Designing a minibinder against dihydroflavonol 4-reductase

This site on dihydroflavonol 4-reductase, a plant enzyme of flavonoid biosynthesis, posed a problem of mixed chemistry. Leucines and aromatic rings lay among serines, lysines and arginines, so a binder had to cover nonpolar surface without burying polar groups that lacked partners. The starting binder had 79 residues, forming three helices and a long tail rich in aspartate and tyrosine. All structures and changes in binding described here were computed, and none was measured.

Target sequence: MAEEKVCVTGAAGFVASWLIKRLLSAGYHVVGTVRDPGDAEKVAHLWRLEGAKERLRLVAADLTAEGSFDDAIAGCRGVFHTASPVVGVEDGCDPESRILRPAVDGTLNVLRSCKKNEALRRVVLTSSSSAVRARNDFDPAIPLDESSWSSEDLCRRLKIWYALSKTLAEKAAWRFCDENNIDLVTVLASFIIGPSLPSHLSSTSSDVLGLLKGETQRFQMHGRMGYVHIDDVALAHIMVYEKDNAEGRYICSSAVLENDELAAILSHRYPTLPIPRRFEKAAGHRASGYEFDTSKLKRLGMNRYRMPPPPGPYTGKSSLALVARASAFTVGLVYGSVKLKFLKMKAKSSKKTEAKEHH

Starting binder sequence: SEAEYELEMAEEKLKSGDITALDAADLMALSDEYPDDPEIVAAADELLKKGLKMIDADDDVDYDDDDDDDYGYNRQYYF

Predicted complex (target, then binder):
């Protein structure tokens, strides 16, 4: 396990970088894929990770090019596929050709390279709780579990392209892996929050900062969502990779919150910030109060969370429950930013020392 | 101390107008690292409040690179 070699696709990304940090800490040798390993600015945060000089290798690969993952995956015991295609901006482009097909084809290109590797034990695919919950035909009193799939028809009618793309890509992965006897496990992360190792913010972190500024539009569009800390996501990926009895899909989520509940948690922590007190209700009545059943990952052994699920049935309204959720949520938001700052300070110190030595 | 250094750097960036969304995230981290020091917490939270007024929350986000985002682009609706 500790000296085992694994591949992580899209290594420079938000989730992938944190996963690589945890894999290196566990003693793995990691082959990370990026489009251009020579782009020092885009990969600098990876080379600063502890253990990276000894056990990280970066390899060029492109989700749009069949065969480009062959060299990165060759000889790996595992593949963590976290990469997603770069999505075009608001040009009104055809979602089939710009969003859906690239998501499916990119996933299959990685899996075709996996098929060529006879040493491969397991593939872990990063999917989304958006492949679980985007449906209108369930009983809200029953928590959604890993048997639930988002409705492709509903997603097309309502133009929920992110959920549709994740659903189609995951289904394609299951079909391909079943047909080719590849051991696949999927992690269904909810809205991922936490510090960013890349020198850019994730879009989810940017959304939270907007909320702290009093902006409602982003969360108005999101609505009720599950939340999960990036470190819990990374540990879940490693757990489902390492456990021999891991199989199928695994929901990876902490609290599921209405916008008002999220705002209350953040207002408790930042009482002087202009956090919105209310969100505009959508036209028409949508009273769905879904929850996730997260017990499958817990039964596998996931029992230490940076952001733990709420205790007991989640009704969300007591001031004690809000304080408990606020503490867990706040700790989760902060921990990784502090550690990244420490690494930045060490790098600045090293540069000052080198400059003094050359004088 | 390290916390005082971070506060000084953030204050300098605030005064020069160079404060970024990443700096705001760093201030959130600082105030939570030292929960038992009310002067550090108050200073970090005050700088955060002032910084957020100057920052576009979309600044420093990379939307068009091979850095993959688990969330997707264009902030499409999720159920």
């Amino acid at each position: 396990m500790a000296e085992e070699k694994v591949c992580v696709t899209g290594a420079a990304g938000f989730v992938a970088s944190w996963l690589i940090k945890r894999l290196l800490s566990a003693g793995y040798h990691v082959v990370g894929t990026v489009r251009d390993p020579g782009d020092a600015e885009k990969v600098a945060h990876l080379w600063r990770l502890e253990g990276a000089k000894e056990r990280l290798r970066l390899v060029a690969a492109d989700l749009t090019a069949e065969g480009s993952f062959d060299d990165a995956i060759a000889g790996c015991r595992g593949v963590f596929h976290t990469a997603s295609p770069v999505v075009g901006v608001e040009d009104g482009c055809d979602p089939e050709s710009r969003i859906l097909r690239p998501a499916v084809d990119g996933t299959l290109n990685v899996l075709r390279s996996c098929k060529k590797n006879e040493a491969l034990r397991r593939v872990v695919l990063t999917s989304s709780s958006s492949a679980v919950r985007a449906r209108n035909d369930f009983d809200p009193a029953i928590p959604l579990d890993e048997s639930s799939w988002s409705s492709e028809d509903l997603c097309r009618r309502l133009k929920i392209w992110y959920a549709l793309s994740k659903t189609l890509a995951e289904k394609a992965a299951w079909r391909f892996c079943d047909e080719n006897n590849i051991d696949l496990v999927t992690v269904l992360a909810s809205f991922i929050i936490g510090p960013s190792l890349p020198s850019h913010l994730s879009s989810t972190s940017s959304d939270v900062l907007g909320l702290l500024k009093g902006e409602t539009q982003r969360f108005q569009m999101h609505g009720r969502m599950g939340y999960v800390h990036i470190d819990d996501v990374a540990l879940a990926h490693i757990m489902v990779y390492e456990k021999d009895n891991a199989e199928g899909r695994y929901i990876c989520s902490s609290a599921v919150l209405e916008n008002d509940e999220l705002a209350a948690i953040l207002s408790h922590r930042y009482p002087t910030l202009p956090i919105p007190r209310r969100f505009e209700k959508a036209a028409g009545h949508r009273a769905s109060g879904y929850e996730f059943d997260t017990s499958k990952l817990k039964r596998l052994g996931m029992n230490r969370y940076r952001m733990p699920p709420p205790p007991g049935p989640y009704t969300g309204k007591s001031s004690l429950a809000l304080v408990a959720r606020a503490s867990a949520f706040t700790v989760g938001l902060v921990y990784g930013s502090v550690k990244l700052k420490f690494l930045k300070m060490k790098a600045k110190s090293s540069k000052k020392t080198e400059a003094k030595e050359h004088h | 101390s390290e916390a005082e250094y971070e506060l000084e750097m953030a204050e300098e960036k605030l005064k020069s107008g160079d404060i970024t969304a990443l700096d705001a995230a760093d201030l959130m981290a600082l105030s939570d690292e030292y929960p038992d020091d009310p002067e550090i917490v108050a200073a970090a939270d005050e700088l955060l409040k002032k910084g957020l007024k100057m920052i576009d929350a979309d600044d420093d986000v990379d939307y068009d690179d091979d850095d993959d985002d688990d969330y997707g682009y264009n902030r499409q609706y999720y159920f």

Each design was compared with the reference, meaning the best design up to that point, which was initially the starting binder.

L48W+L52V made the modelled interaction weaker. In the binder's third helix, Leu48 had rested on the target's Tyr270, and Leu52 on the target's Leu212, Lys213 and Leu273. The design could not be placed reliably, so its new contacts were unknown. A bulky indole and a shorter, branched valine may have fitted this patch less well, but neither could be blamed alone.

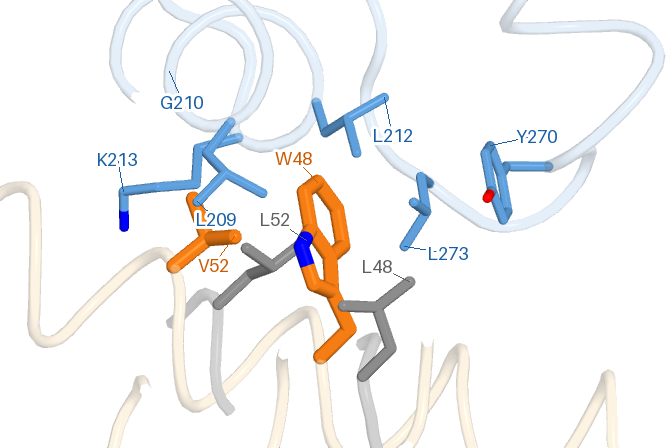
L48W+L52V overlaid on the earlier pose, with old side chains in gray, new ones in orange and target residues, including Leu212, Lys213, Tyr270 and Leu273, in blue. Each close-up shows one of several predicted models, with close polar atoms joined by dashes; a bond that most other predictions lack is treated as absent in the text.

With A29N+L30G, in the second helix, the modelled interaction weakened. Binder Ala29 had sat against the target's Ser337 and Val338, while binder Leu30 only grazed the target's Lys341. No dependable pose emerged. Asparagine may have been too large or polar for the alanine's place, or glycine may have loosened the helix.

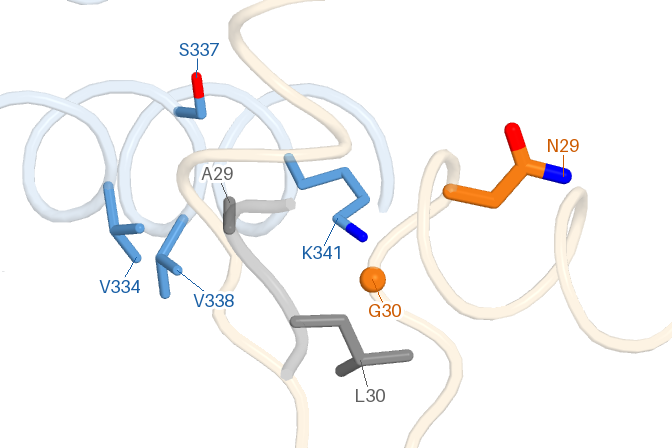
A29N+L30G overlaid on the earlier pose, beside target Val334, Ser337, Val338 and Lys341.

The single replacement M28E gave a weaker modelled interaction. Met28, in the binder's second helix, had lain against the target's Leu212 and Tyr270. The glutamate's position was uncertain, but the cost of stripping water from a carboxylate on this largely nonpolar surface was a plausible cause.

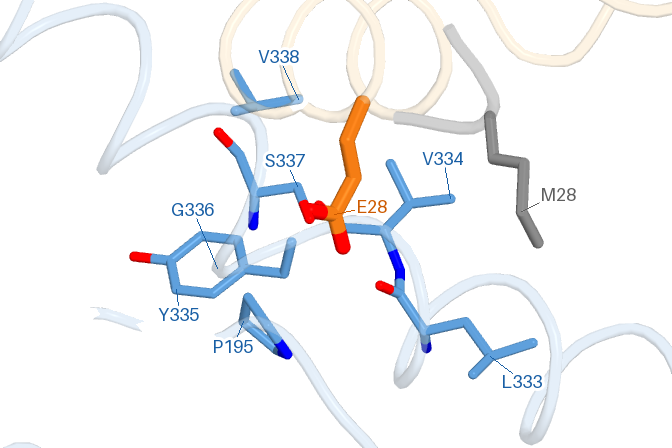
M28E overlaid on the earlier pose, with target Pro195 and the stretch from Leu333 to Val338.

The modelled interaction also got weaker with S31Y+K49T. Binder Ser31, in the second helix, had formed a hydrogen bond with target Arg269, and binder Lys49, in the third, had leaned on target Leu273. The prediction settled on no trustworthy arrangement. Tyrosine might have crowded the arginine, and threonine lacked the long aliphatic stem of lysine.

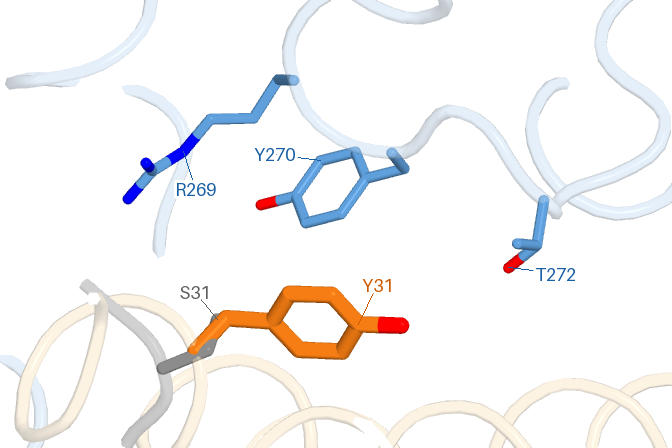
S31Y near target Arg269, Tyr270 and Thr272.

E6D left the modelled interaction about the same and was not kept. Glu6, in the binder's first helix, had made a salt bridge with target Lys341, whereas the shorter aspartate only brushed target Leu340 and Leu343. The binder's tail gained contacts with target Tyr162 and Asp207, so the bridge was probably either dispensable or compensated.

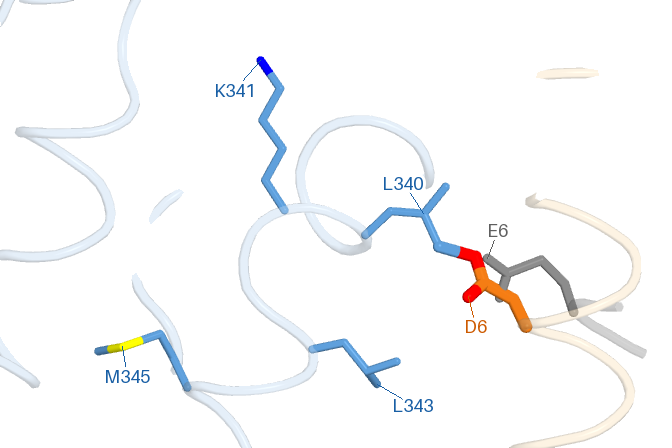
E6D with target Leu340, Lys341, Leu343 and Met345.

L22I+D26H, in the second helix, made no appreciable difference to the modelled interaction. Binder Ile22 met target Leu201 just as leucine had, in keeping with their similar size and nonpolar character. Binder Asp26 had scarcely reached target Ser337, and histidine found no lasting partner. The starting binder remained the reference.

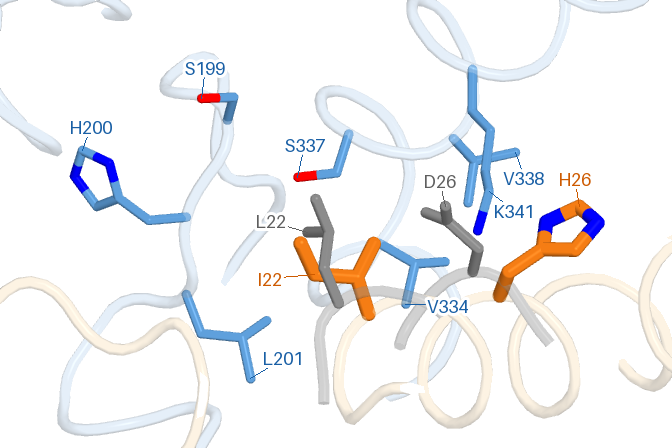
L22I+D26H with target residues including Leu201, Ser337 and Lys341.

A25V+D67T made the modelled interaction stronger, and this design became the reference. In the binder's second helix, Ala25 had only skimmed target Ser337, but Val25 settled against target Leu209. In the tail, position 67 exchanged faint contacts with target Ala12 and Gly13 for faint ones with target Ser84 and Val86. Added nonpolar packing was a reasonable explanation, although the pose also moved and the tail lost a charge, so the credit could not be assigned.

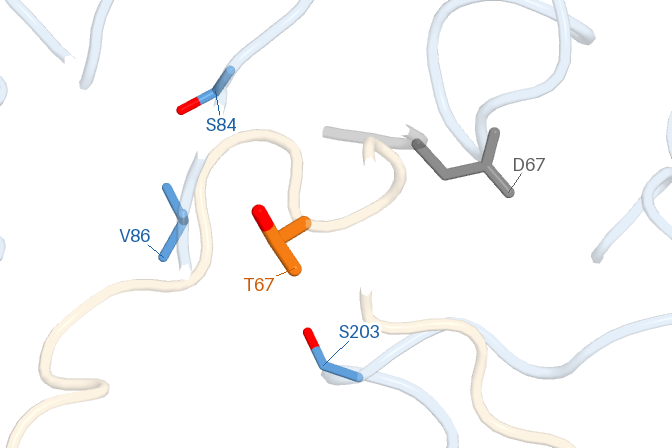
D67T near target Ser84, Val86 and Ser203, with the old binder superimposed on the new pose.

With D68G the modelled interaction strengthened, and the replacement joined A25V+D67T in the reference. Asp68, in the binder's tail, had made only glancing contacts with target Phe14, Val15, Thr82 and Ile192. In an altered pose, the glycine backbone formed hydrogen bonds with target Ser128 and Tyr162, and the binder's first helix gained packing against target Phe342 and Met345. Removing a poorly used side chain probably let the main chain bend closer to these hydroxyl-bearing residues.

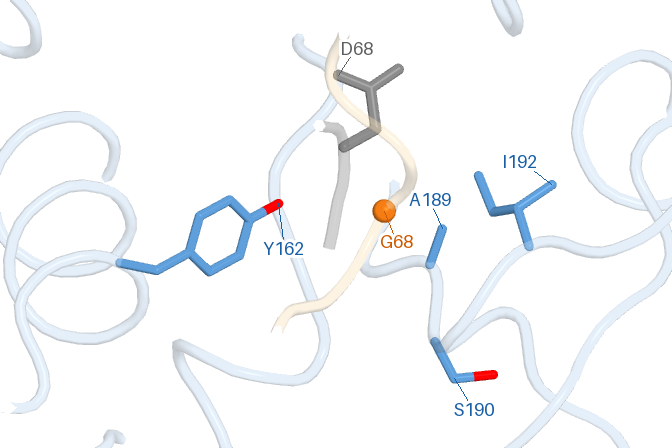
D68G among target Tyr162, Ala189, Ser190 and Ile192, with the old binder superimposed on the new pose.

E2R+D58E weakened the modelled interaction. Binder Glu2 had rested on target Phe342, and arginine held no stable contact there. Asp58, in the binder's tail, had made a hydrogen bond to target Ser206 and a salt bridge to target Arg218, both of which faded to slight touches with glutamate. Since the charge was unchanged, side-chain length seemed to matter for those bonds. The pose also moved and other contacts disappeared, leaving the overall cause unresolved.

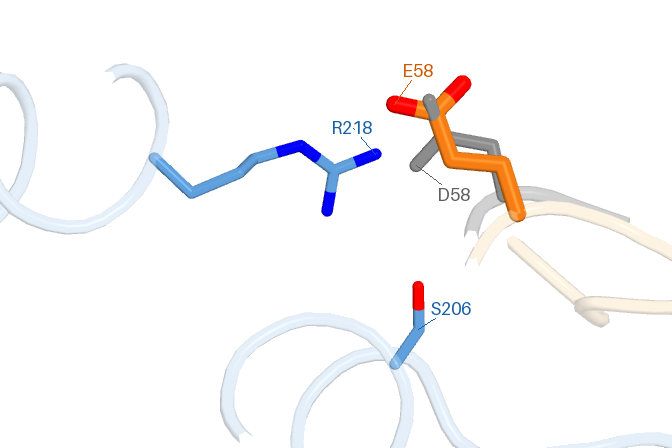
D58E beside target Ser206 and Arg218.

After D70Y the modelled interaction was essentially unchanged, and the reference stood. Binder Asp70 had lain against target Tyr162, while the tyrosine, in a shifted pose, merely grazed target Ser203. Some packing by the binder's helices was lost as well. In this arrangement of the tail, position 70 apparently contributed little.

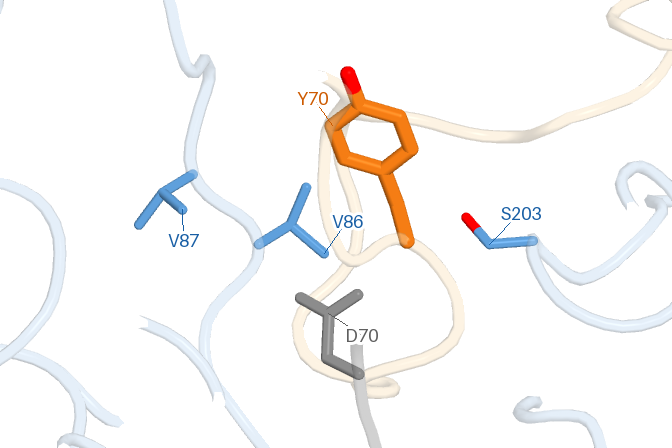
D70Y near target Val86, Val87 and Ser203, with the old binder superimposed on the new pose.

The pair D69G+D70Y produced a weaker modelled interaction. Binder Asp69 had occupied a polar pocket of the target, forming hydrogen bonds with Ser129 and the backbone of Ser130 and a salt bridge with Arg133. Neither new residue kept a steady contact, and binder Tyr71 lost its hold on target Phe191 and Asp207. Because D70Y alone had been neutral, the comparison pointed to removal of Asp69, at least when position 70 was also no longer acidic.

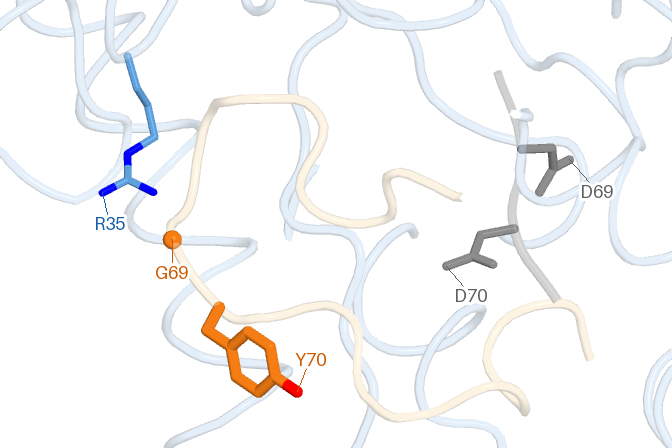
D69G+D70Y and target Arg35, with the old binder superimposed on the new pose.

The modelled interaction held roughly level with M54V+N74V, which was not carried forward. Position 54, in the binder's third helix, had no regular partner before or after. In the tail, Asn74 had hardly touched target Met221, whereas valine nestled against target Ile160. That gain may have been offset by lost first-helix packing and a lost hydrogen bond from binder Tyr71 to target Asp207.

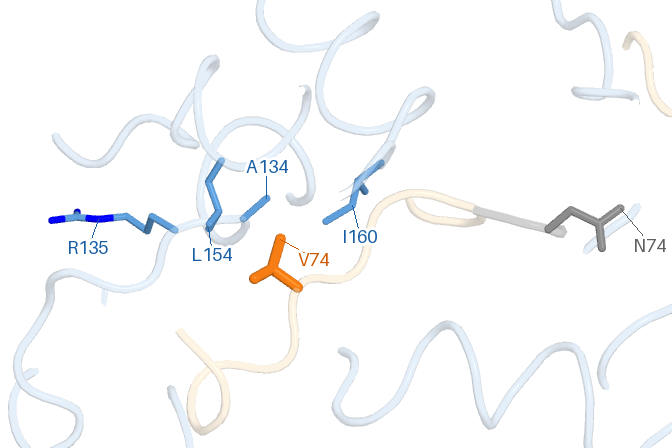
N74V near target Ala134, Arg135, Leu154 and Ile160, with the old binder superimposed on the new pose.

L22I+Y71I left the modelled interaction weaker. Binder Tyr71 had fitted against the target's Phe191, His222 and Met225 and formed a hydrogen bond with its Asp207. Isoleucine, with neither ring nor hydroxyl, lay against target Arg133 and Ile160 instead. Binder position 22 also slipped off target Leu201. The earlier tolerance of L22I made losing the tyrosine the likelier cause, though that result came from a different background.

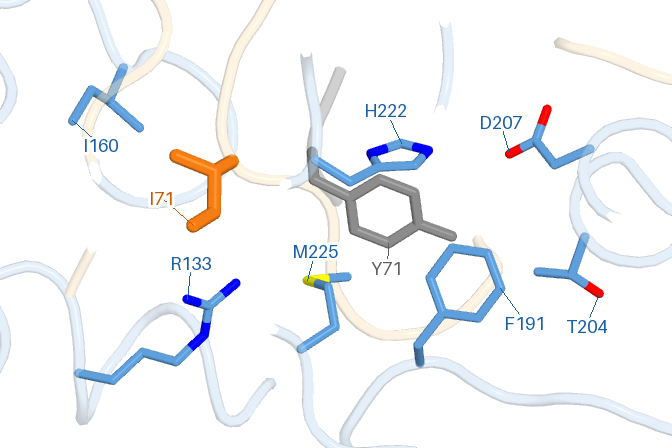
Y71I with target Arg133, Ile160, Phe191, Asp207, His222 and Met225.

D32E+D70Y neither strengthened nor weakened the modelled interaction noticeably, and it was set aside. Binder Asp32, in the second helix, had rested on target Val334, while glutamate only brushed target Ser337. Binder Tyr70 kept the contact with target Tyr162 and made a backbone hydrogen bond to target Arg133, perhaps balancing the contacts lost by binder Asp26 and Tyr71.

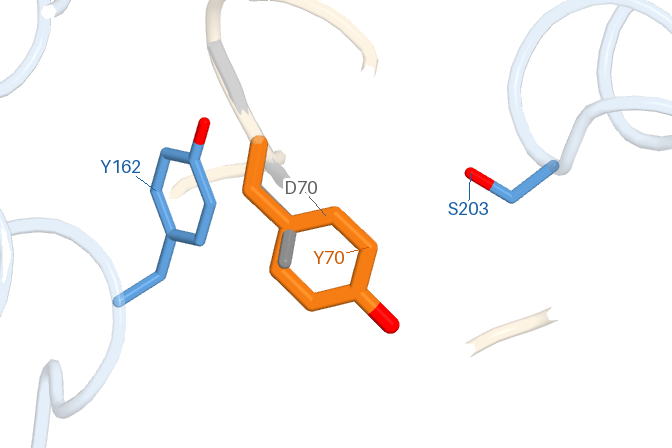
D70Y beside target Tyr162 and Ser203.

A57P+D69G yielded a stronger modelled interaction and became the reference. Binder Pro57, just beyond the third helix, preserved alanine's backbone hydrogen bond to target Ser206 and its packing on target Leu209, and extended that packing to target Ser206, Gly210 and Lys213. Binder Gly69 bonded through its backbone to target Ser128 and Tyr162, while binder Asp70 took over the pocket that Asp69 had filled. The tail had in effect slid along by one residue. This suggested why D69G fared differently beside Tyr70, which could supply no substitute carboxylate, although the shares of proline and glycine in the gain were not separated.

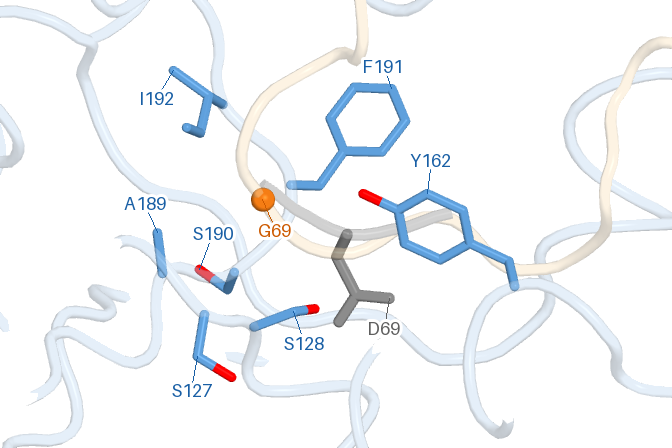
D69G among target residues including Ser128, Tyr162, Ala189 and Ser190.

Applied to this reference, D70Y made the modelled interaction weaker and was not kept. Binder Asp70 had been secured by hydrogen bonds to the target's Ser128, Ser129, Ser130, Ala189 and Ser190 and a salt bridge to its Arg133. Tyrosine lay against target His222 and Met225 instead, and binder Gly69 and Tyr71 lost contacts too. A previously neutral replacement had become costly, most likely because it now removed the pocket's carboxylate.

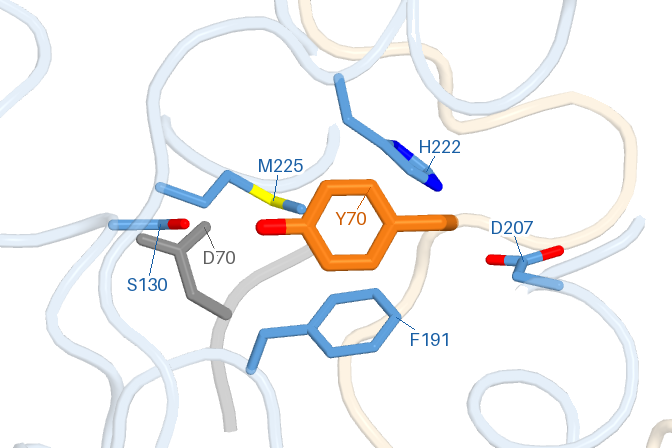
D70Y near target Ser130, Phe191, Asp207, His222 and Met225, with the old binder superimposed on the new pose.

The best design overall carried A25V+A57P+D67T+D68G+D69G. Its modelled interaction was far stronger than that of the starting binder, and its interface was predicted with confidence.

Final binder sequence: SEAEYELEMAEEKLKSGDITALDAVDLMALSDEYPDDPEIVAAADELLKKGLKMIDPDDDVDYDDDTGGDYGYNRQYYF

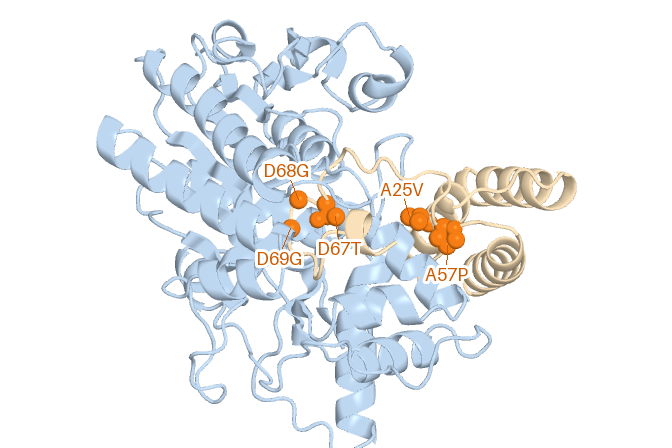
The whole final complex, with the target in pale blue, the binder in pale orange and the side chains that differ from the start as orange spheres.

The predictions favored a binder that placed an aspartate, finally Asp70, in the target pocket formed by Ser129, Ser130 and Arg133. They favored glycines just before it, apparently to bring the backbone up to target Ser128 and Tyr162, and a tyrosine at binder position 71. Other acids in the final tail also met basic partners, with binder Asp58, Asp62 and Asp66 pairing with target Arg218, Lys42 and Lys166, respectively.

On and beside the helices, the favored design had nonpolar side chains at binder Leu22, Val25, Met28, Leu48, Leu52 and Pro57, covering the target's Leu201, Leu209, Leu212, Tyr270 and Leu273, while binder Ser31 and Asp45 gave target Arg269 polar partners. The clearest things to avoid were a negative charge at binder position 28 and a pocket left without its aspartate. Paired replacements argued more tentatively against resizing binder Leu48 and Leu52, enlarging Ala29 or Ser31, putting glycine in the second helix, lengthening Asp58 or giving up the ring of Tyr71.